User: My target is an MPN domain-containing protein from Erythrobacteraceae, possibly just one domain of it. Where would a nanobody sit?

Target sequence: MTGISIPDGLLLAMRDMHTERMVAIFADTHGRMLAHELVAEGDHTGLRLSLRQIFTKALSRDARRMVLAHNHPSGSAEPSDSDIASTRRLNQFAASLGIALEDHLIIGKDAITSMRARKFIV

Starting nanobody: QVQLVESGGGLVQAGGSLRLSCAASGYTSSIFIRGWFRQAPGKEREGVAAMMSDGSAALYADSVKGRFTISRDKGKNTVYLQMDSLKPEDTATYYCAALYETGPDDLEFQWGQGTQVTVSS

Predicted starting complex, target first:
Amino acid sequence: MTGISIPDGLLLAMRDMHTERMVAIFADTHGRMLAHELVAEGDHTGLRLSLRQIFTKALSRDARRMVLAHNHPSGSAEPSDSDIASTRRLNQFAASLGIALEDHLIIGKDAITSMRARKFIV
Amino acid sequence: QVQLVESGGGLVQAGGSLRLSCAASGYTSSIFIRGWFRQAPGKEREGVAAMMSDGSAALYADSVKGRFTISRDKGKNTVYLQMDSLKPEDTATYYCAALYETGPDDLEFQWGQGTQVTVSS
Repeated sequence: MTGISIPDGLLLAMRDMHTERMVAIFADTHGRMLAHELVAEGDHTGLRLSLRQIFTKALSRDARRMVLAHNHPSGSAEPSDSDIASTRRLNQFAASLGIALEDHLIIGKDAITSMRARKFIV
Repeated sequence: QVQLVESGGGLVQAGGSLRLSCAASGYTSSIFIRGWFRQAPGKEREGVAAMMSDGSAALYADSVKGRFTISRDKGKNTVYLQMDSLKPEDTATYYCAALYETGPDDLEFQWGQGTQVTVSS
């Protein structure tokens, strides 16, 4: 899915969470993970993504690559229209800053969807 | 709305220095990232340096680390790119950029018009 090393336990832990959460995985130019951080958490009204928080963390880590991952407590691995729109917007701004958004992974019960493989990110 | 104006470009010998300036006007309090990009003839535009508008962190392209420094002035309305130990491969049009908020979760990216830097061998 990506050239970034993602801890196996991270994706499994996210699958079992009861609320929608988004984690950013930051990496260097070689794909070595520098950090992973919670960047959004859903409430009864939905998941709210802070681009300011994401880029603040990315610059603080000297990140050159990142992967987003979030779970759907429903078990669906299908991205919403909102997921797609916000991912494309993040990708545009990240590219402008020289940070590669390698993928956005949607973690469902029985599947993980790669937005890059599905061509939602170019 | 934000407007950006670059200045400070010019012709310099290899090994020399230049200081680029980028003045911002308009809704400057909403800017949270300032950056510098460059584009050489026949090449794609590439990022050079970026910083948080509060000065808390900065990012540099590997090709300029240790030679270039991004900084800001009082009030955060002007950012600078100090370019030392210049090389012919640094020849490019340099653009400043700002990422700013236009509303809740709404961001815009604004570019300046560019300033030419030419480094002769």

Advisor: The modelled site is largely helical. Its hydrophobic residues include Leu51, Phe55, Leu59, Phe93 and Leu97, and its charged ones are Arg48, Arg52, Asp62, Arg64 and Arg89. Numbering runs sequentially along each chain, without an antibody scheme. All structures and binding effects here are computed, not measured.

User: Do leucine in place of Met52 and glutamine in place of Leu59, both in CDR2, make the nanobody stickier?

Advisor: Yes, far stickier, by prediction. The starting design has no reliable placement, whereas now Leu52 rests against target Thr56 and Leu59. Gln59 hydrogen-bonds to target Asp62 and the Ala63 backbone, and lies against Arg64. Either replacement could be responsible, and both enter the template, the best design so far.

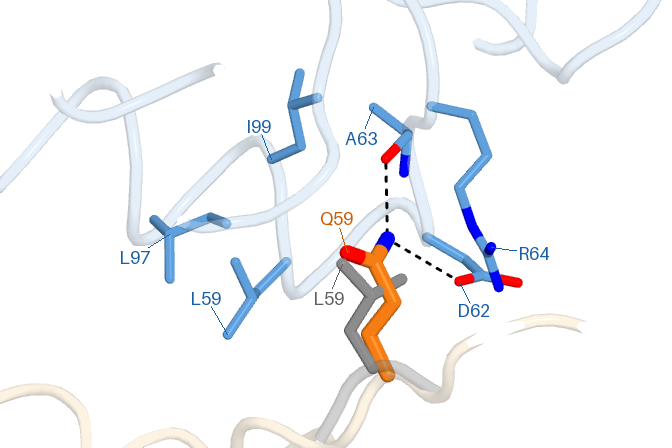
Glutamine in place of binder Leu59, near target Asp62, Ala63 and Arg64, with the old side chain gray, the new one orange and target residues blue. In every panel, a dashed line is a polar contact in that particular model; the discussion ignores those that don't recur across predictions.

User: Would glutamate in place of Phe32 in CDR1, with methionine in place of Asp106 in CDR3, help or hurt?

Advisor: They are predicted to hurt badly. In the template, Phe32 leans on target Arg52 and Asp106 grazes target Arg89; the variant finds no convincing position. This step cannot separate the two effects.

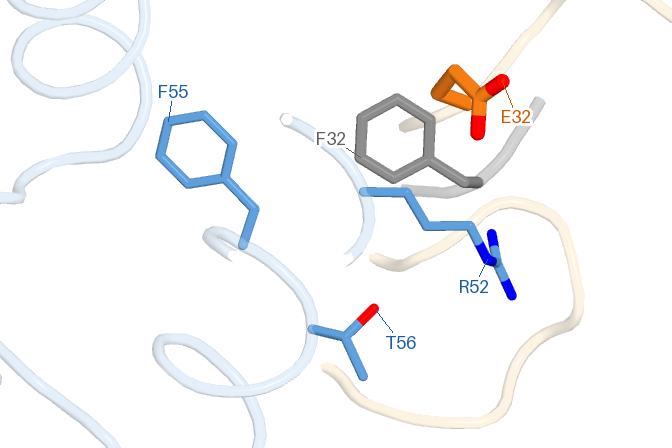
Glutamate in place of Phe32, near target Arg52, Phe55 and Thr56.

User: Does glutamate in place of Asp105 in CDR3 compromise binding?

Advisor: No, predicted binding roughly matches the template's. Aspartate only brushes the target around Leu49, while the longer glutamate settles against that residue and hydrogen-bonds to its backbone and to target Ser86. These contacts bring no evident gain, so Asp105 stays.

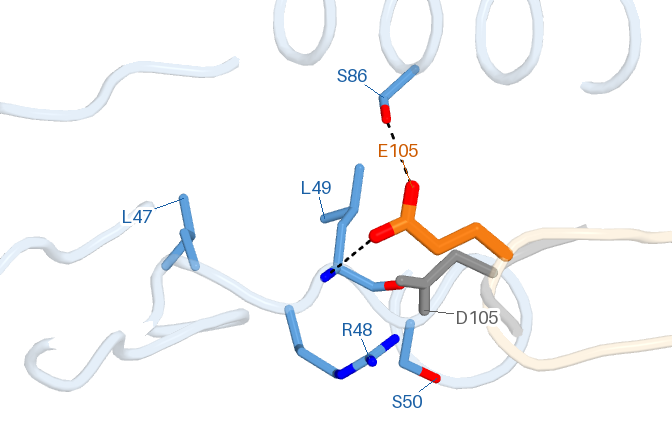
Glutamate in place of Asp105, near target Leu49 and Ser86.

User: Can I order valine in place of Leu107 in CDR3 without losing binding?

Advisor: Yes, binding is expected to improve. Leucine touches target Leu51, Phe55 and Phe93. Valine keeps Leu51 and Phe93 and adds a hydrogen bond from its backbone to target Arg89, while binder Ile33 picks up Phe55. The smaller side chain may let the loop sit closer. Val107 joins the template.

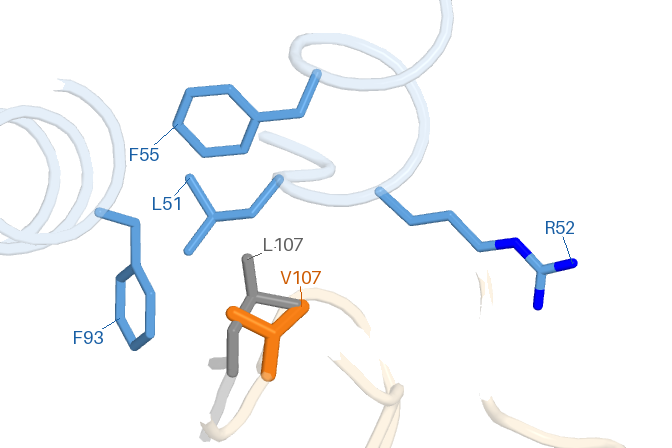
Valine in place of Leu107, near target Leu51, Phe55 and Phe93.

User: Characterise the effect of tyrosine in place of Ala57 in CDR2, with leucine in place of Asp105.

Advisor: Very unfavourable: predicted binding suffers. Tyrosine makes fuller contact than alanine with target Leu59 and Ser60, and hydrogen-bonds to target Asp62. Leucine still touches target Leu49 but loses the salt bridge that Asp105 makes with target Arg48 in this template. That loss may matter, though tyrosine could also be at fault.

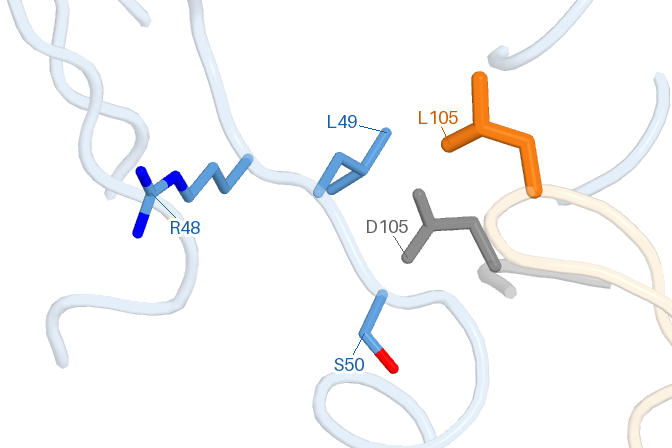
Leucine in place of Asp105, near target Arg48 and Leu49.

User: Does glutamate in place of Phe32, by itself, make the binder stickier?

Advisor: No, it is predicted to be far less sticky, with no dependable placement. This replacement alone is therefore enough to do harm. An acid might seem suited to target Arg52, but the arginine probably favours a flat ring to lie against.

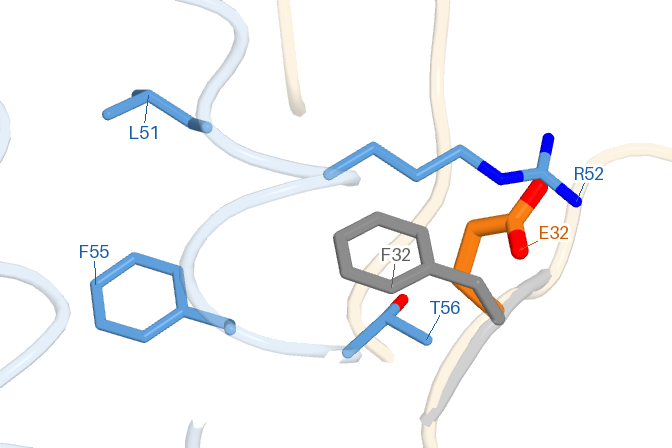
Glutamate in place of Phe32, overlaid on the template's pose near target Arg52 and Phe55.

User: Would glutamate in place of Ala50 in CDR2, with tryptophan in place of Pro104 in CDR3, help or hurt?

Advisor: Hurt, and greatly, the predictions say. Ala50 skims target Leu59 and Pro104 skims target Arg48, whereas the variant has no clear docking position. A charge beside hydrophobic surface or a reshaped loop could be the cause.

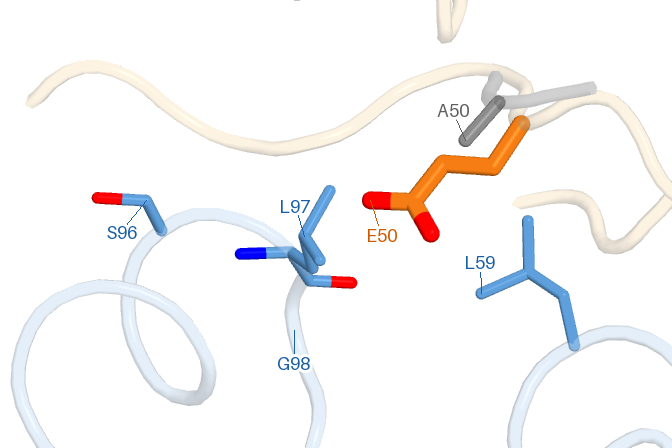
Glutamate in place of Ala50, overlaid on the template's pose near target Leu59 and Leu97.

User: Does tryptophan in place of Gln59 compromise binding?

Advisor: Yes, predicted binding weakens. Tryptophan keeps contact with target Arg64 and reaches Leu97 and Gly98, hydrogen-bonding to the Leu97 backbone. However, glutamine's bonds to target Asp62 and Ala63 disappear, and binder Phe109 loses Leu97. The added bulk apparently cannot repay those losses.

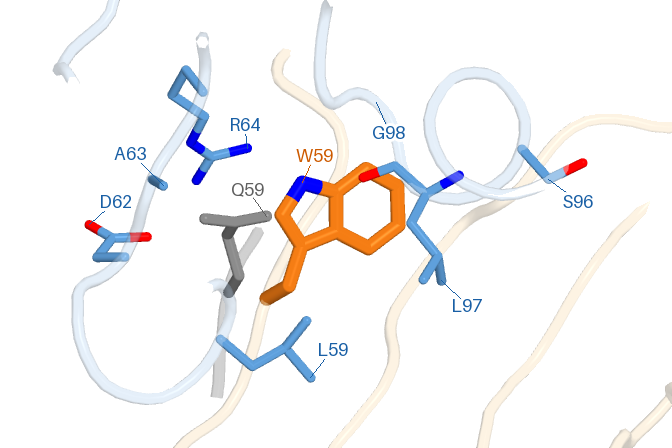
Tryptophan in place of Gln59, near target Asp62, Arg64 and Leu97.

User: Can I order glutamine in place of Phe32 without losing binding?

Advisor: No, expect a steep drop. The ring that meets target Arg52 is gone, and the nanobody cannot be placed reliably. Since neutral glutamine fares like glutamate, losing the ring is a likelier explanation than gaining a charge.

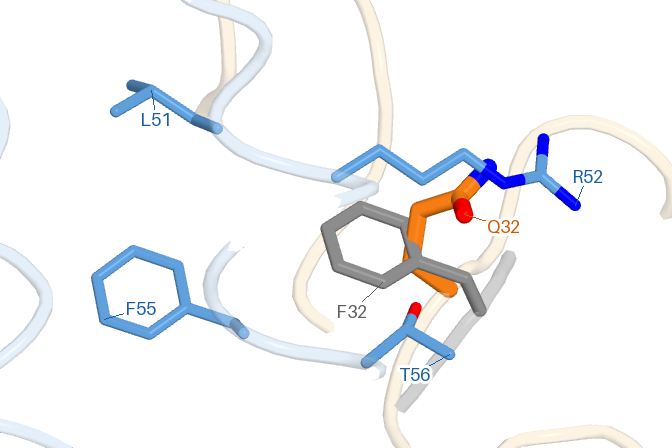
Glutamine in place of Phe32, overlaid on the template's pose near target Arg52 and Phe55.

User: Characterise glutamate in place of both Leu52 and Asp106.

Advisor: Strongly unfavourable for modelled binding, with no settled arrangement. In the template, Leu52 covers target Thr56 and Leu59, and Asp106 forms a salt bridge with target Arg89. Charging the hydrophobic contact seems the harsher change, but lengthening the acid could also contribute.

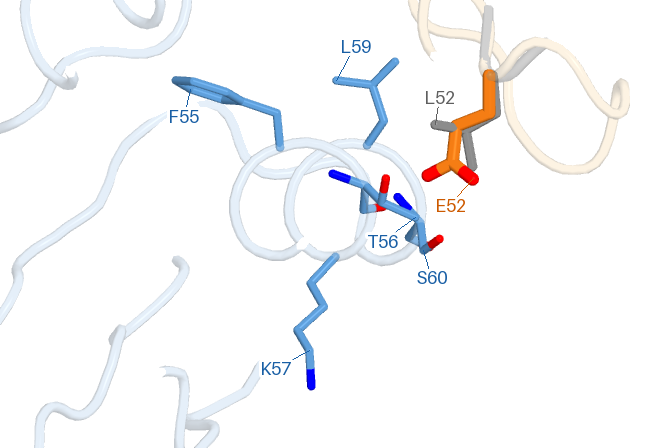
Glutamate in place of Leu52, overlaid on the template's pose near target Thr56 and Leu59.

User: Do asparagine in place of Gln59 and phenylalanine in place of Asp106 make the binder stickier?

Advisor: No, far less sticky, as computed. Asparagine seems too short to keep the hydrogen bonds to target Asp62 and Ala63. Phenylalanine gives up the salt bridge to target Arg89 and finds no lasting contact. Either loss could explain the result.

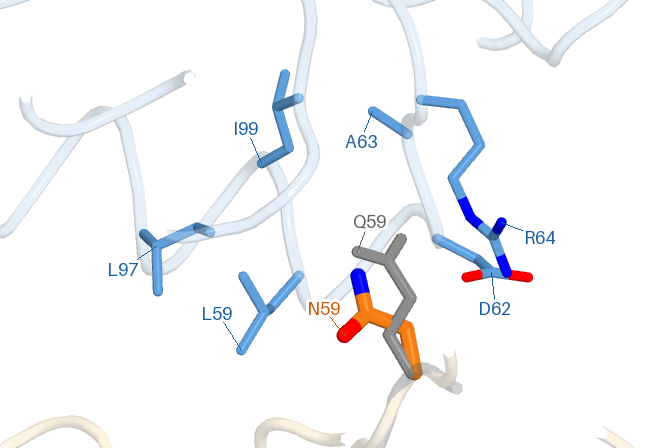
Asparagine in place of Gln59, near target Asp62, Ala63 and Arg64.

User: Would serine in place of Leu52 help or hurt?

Advisor: It is predicted to hurt severely. Serine loses target Thr56 and hardly reaches target Leu59. Binder Ala57 and Gln59 now touch that leucine, apparently without compensating, which suggests that position 52 needs hydrophobic bulk.

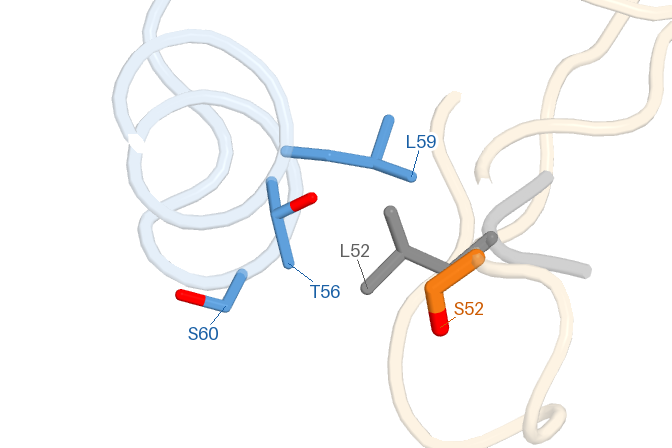
Serine in place of Leu52, near target Thr56 and Leu59.

User: Does tyrosine in place of Leu99 in CDR3 compromise binding?

Advisor: Yes, computed binding falls. Tyrosine retains leucine's contact with target Phe93, adds Leu97 and hydrogen-bonds to the Ser96 backbone. Binder Phe109 meanwhile loses Leu97, so the larger residue may be crowding a useful neighbour.

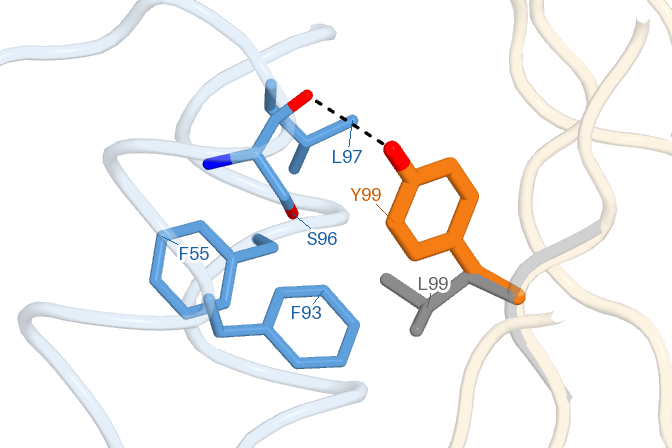
Tyrosine in place of Leu99, near target Phe93, Ser96 and Leu97.

User: Can I order tryptophan in place of Phe109 in CDR3 without losing binding?

Advisor: Yes, predicted binding improves. Both rings lie against target Phe93 and Leu97, but tryptophan turns a simple contact with target Ser96 into a hydrogen bond. Its ring NH, which phenylalanine lacks, plausibly explains the gain, even though binder Ile33 loses target Phe55. Trp109 joins the template.

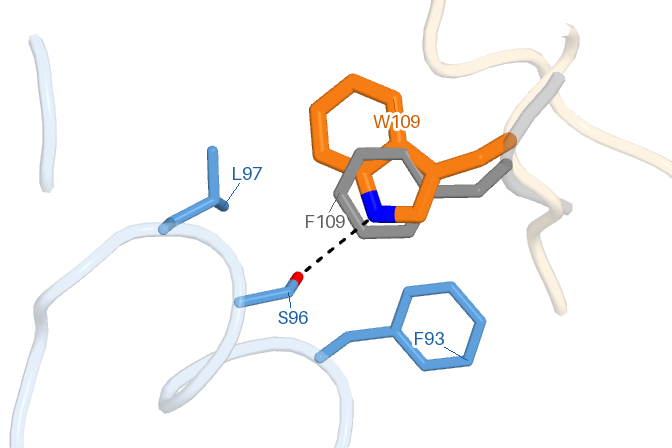
Tryptophan in place of Phe109, near target Phe93, Ser96 and Leu97.

User: Does valine in place of Ile33 in CDR1 make the binder stickier?

Advisor: No, about equally sticky, by prediction. The shorter valine keeps target Leu59 but no longer reaches target Leu97, a contact that appears dispensable here. The template retains Ile33.

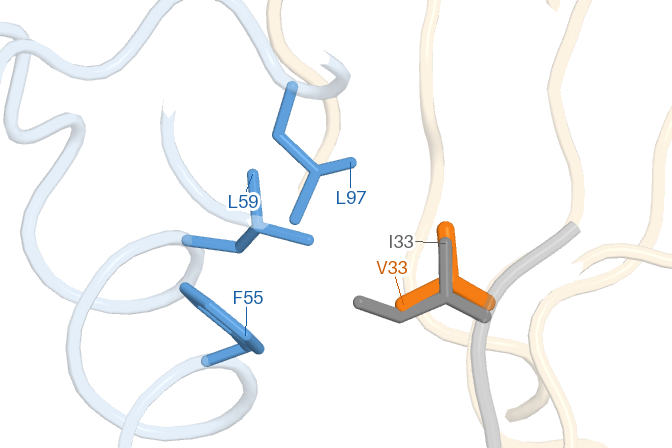
Valine in place of Ile33, near target Leu59 and Leu97.

User: Would isoleucine in place of Thr102 in CDR3 help or hurt?

Advisor: Neither, really, in the predictions. Threonine has no persistent target contact and isoleucine merely grazes target Arg89, so this step probably changes little at the interface. Thr102 stays.

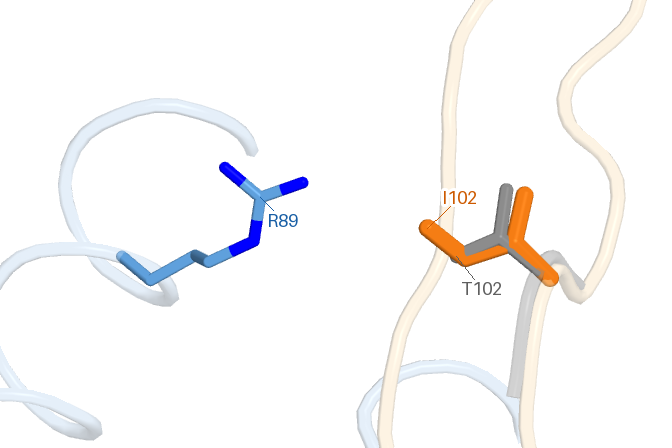
Isoleucine in place of Thr102, near target Arg89.

User: Which design is best overall?

Advisor: The template carrying Leu52, Gln59, Val107 and Trp109. It has a confidently modelled interface and is predicted to bind far better than the starting nanobody.

Its sequence: QVQLVESGGGLVQAGGSLRLSCAASGYTSSIFIRGWFRQAPGKEREGVAAMLSDGSAAQYADSVKGRFTISRDKGKNTVYLQMDSLKPEDTATYYCAALYETGPDDVEWQWGQGTQVTVSS

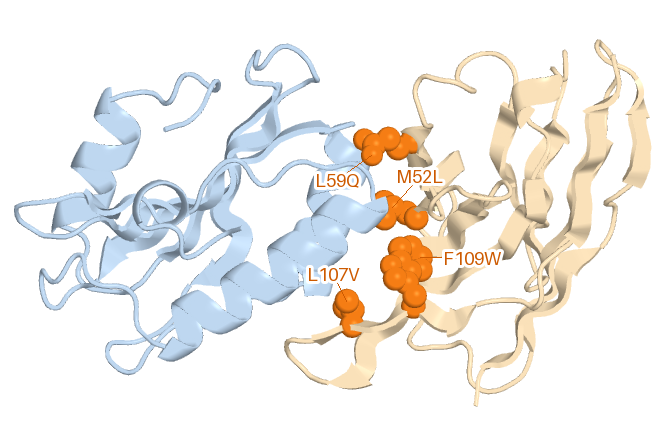
The whole final complex, with the target pale blue, the binder pale orange and side chains that differ from the start as orange spheres.

User: What does this target want from a binder?

Advisor: The predictions favour a hydrophobic core with polar partners around it. Binder Ile33 and Leu52 cover target Leu59, while binder Leu99, Val107 and Trp109 gather on target Phe93. Fit seems to count more than size: position 107 prefers compact valine, 109 prefers a ring that can hydrogen-bond, and 33 accepts isoleucine or valine.

Around that core, they favour phenylalanine at 32 against target Arg52, and glutamine at 59 reaching target Asp62 and Ala63. Binder acids meet the target's arginines: Glu101 pairs with Arg52, Asp105 with Arg48, Asp106 and Glu108 with Arg89, and framework Asp62 with Arg64, although no step isolates the value of those charges.

The predictions argue against trading Phe32 or Leu52 for polar side chains, and against bulky aromatics at binder positions 59 and 99, even when they add contacts.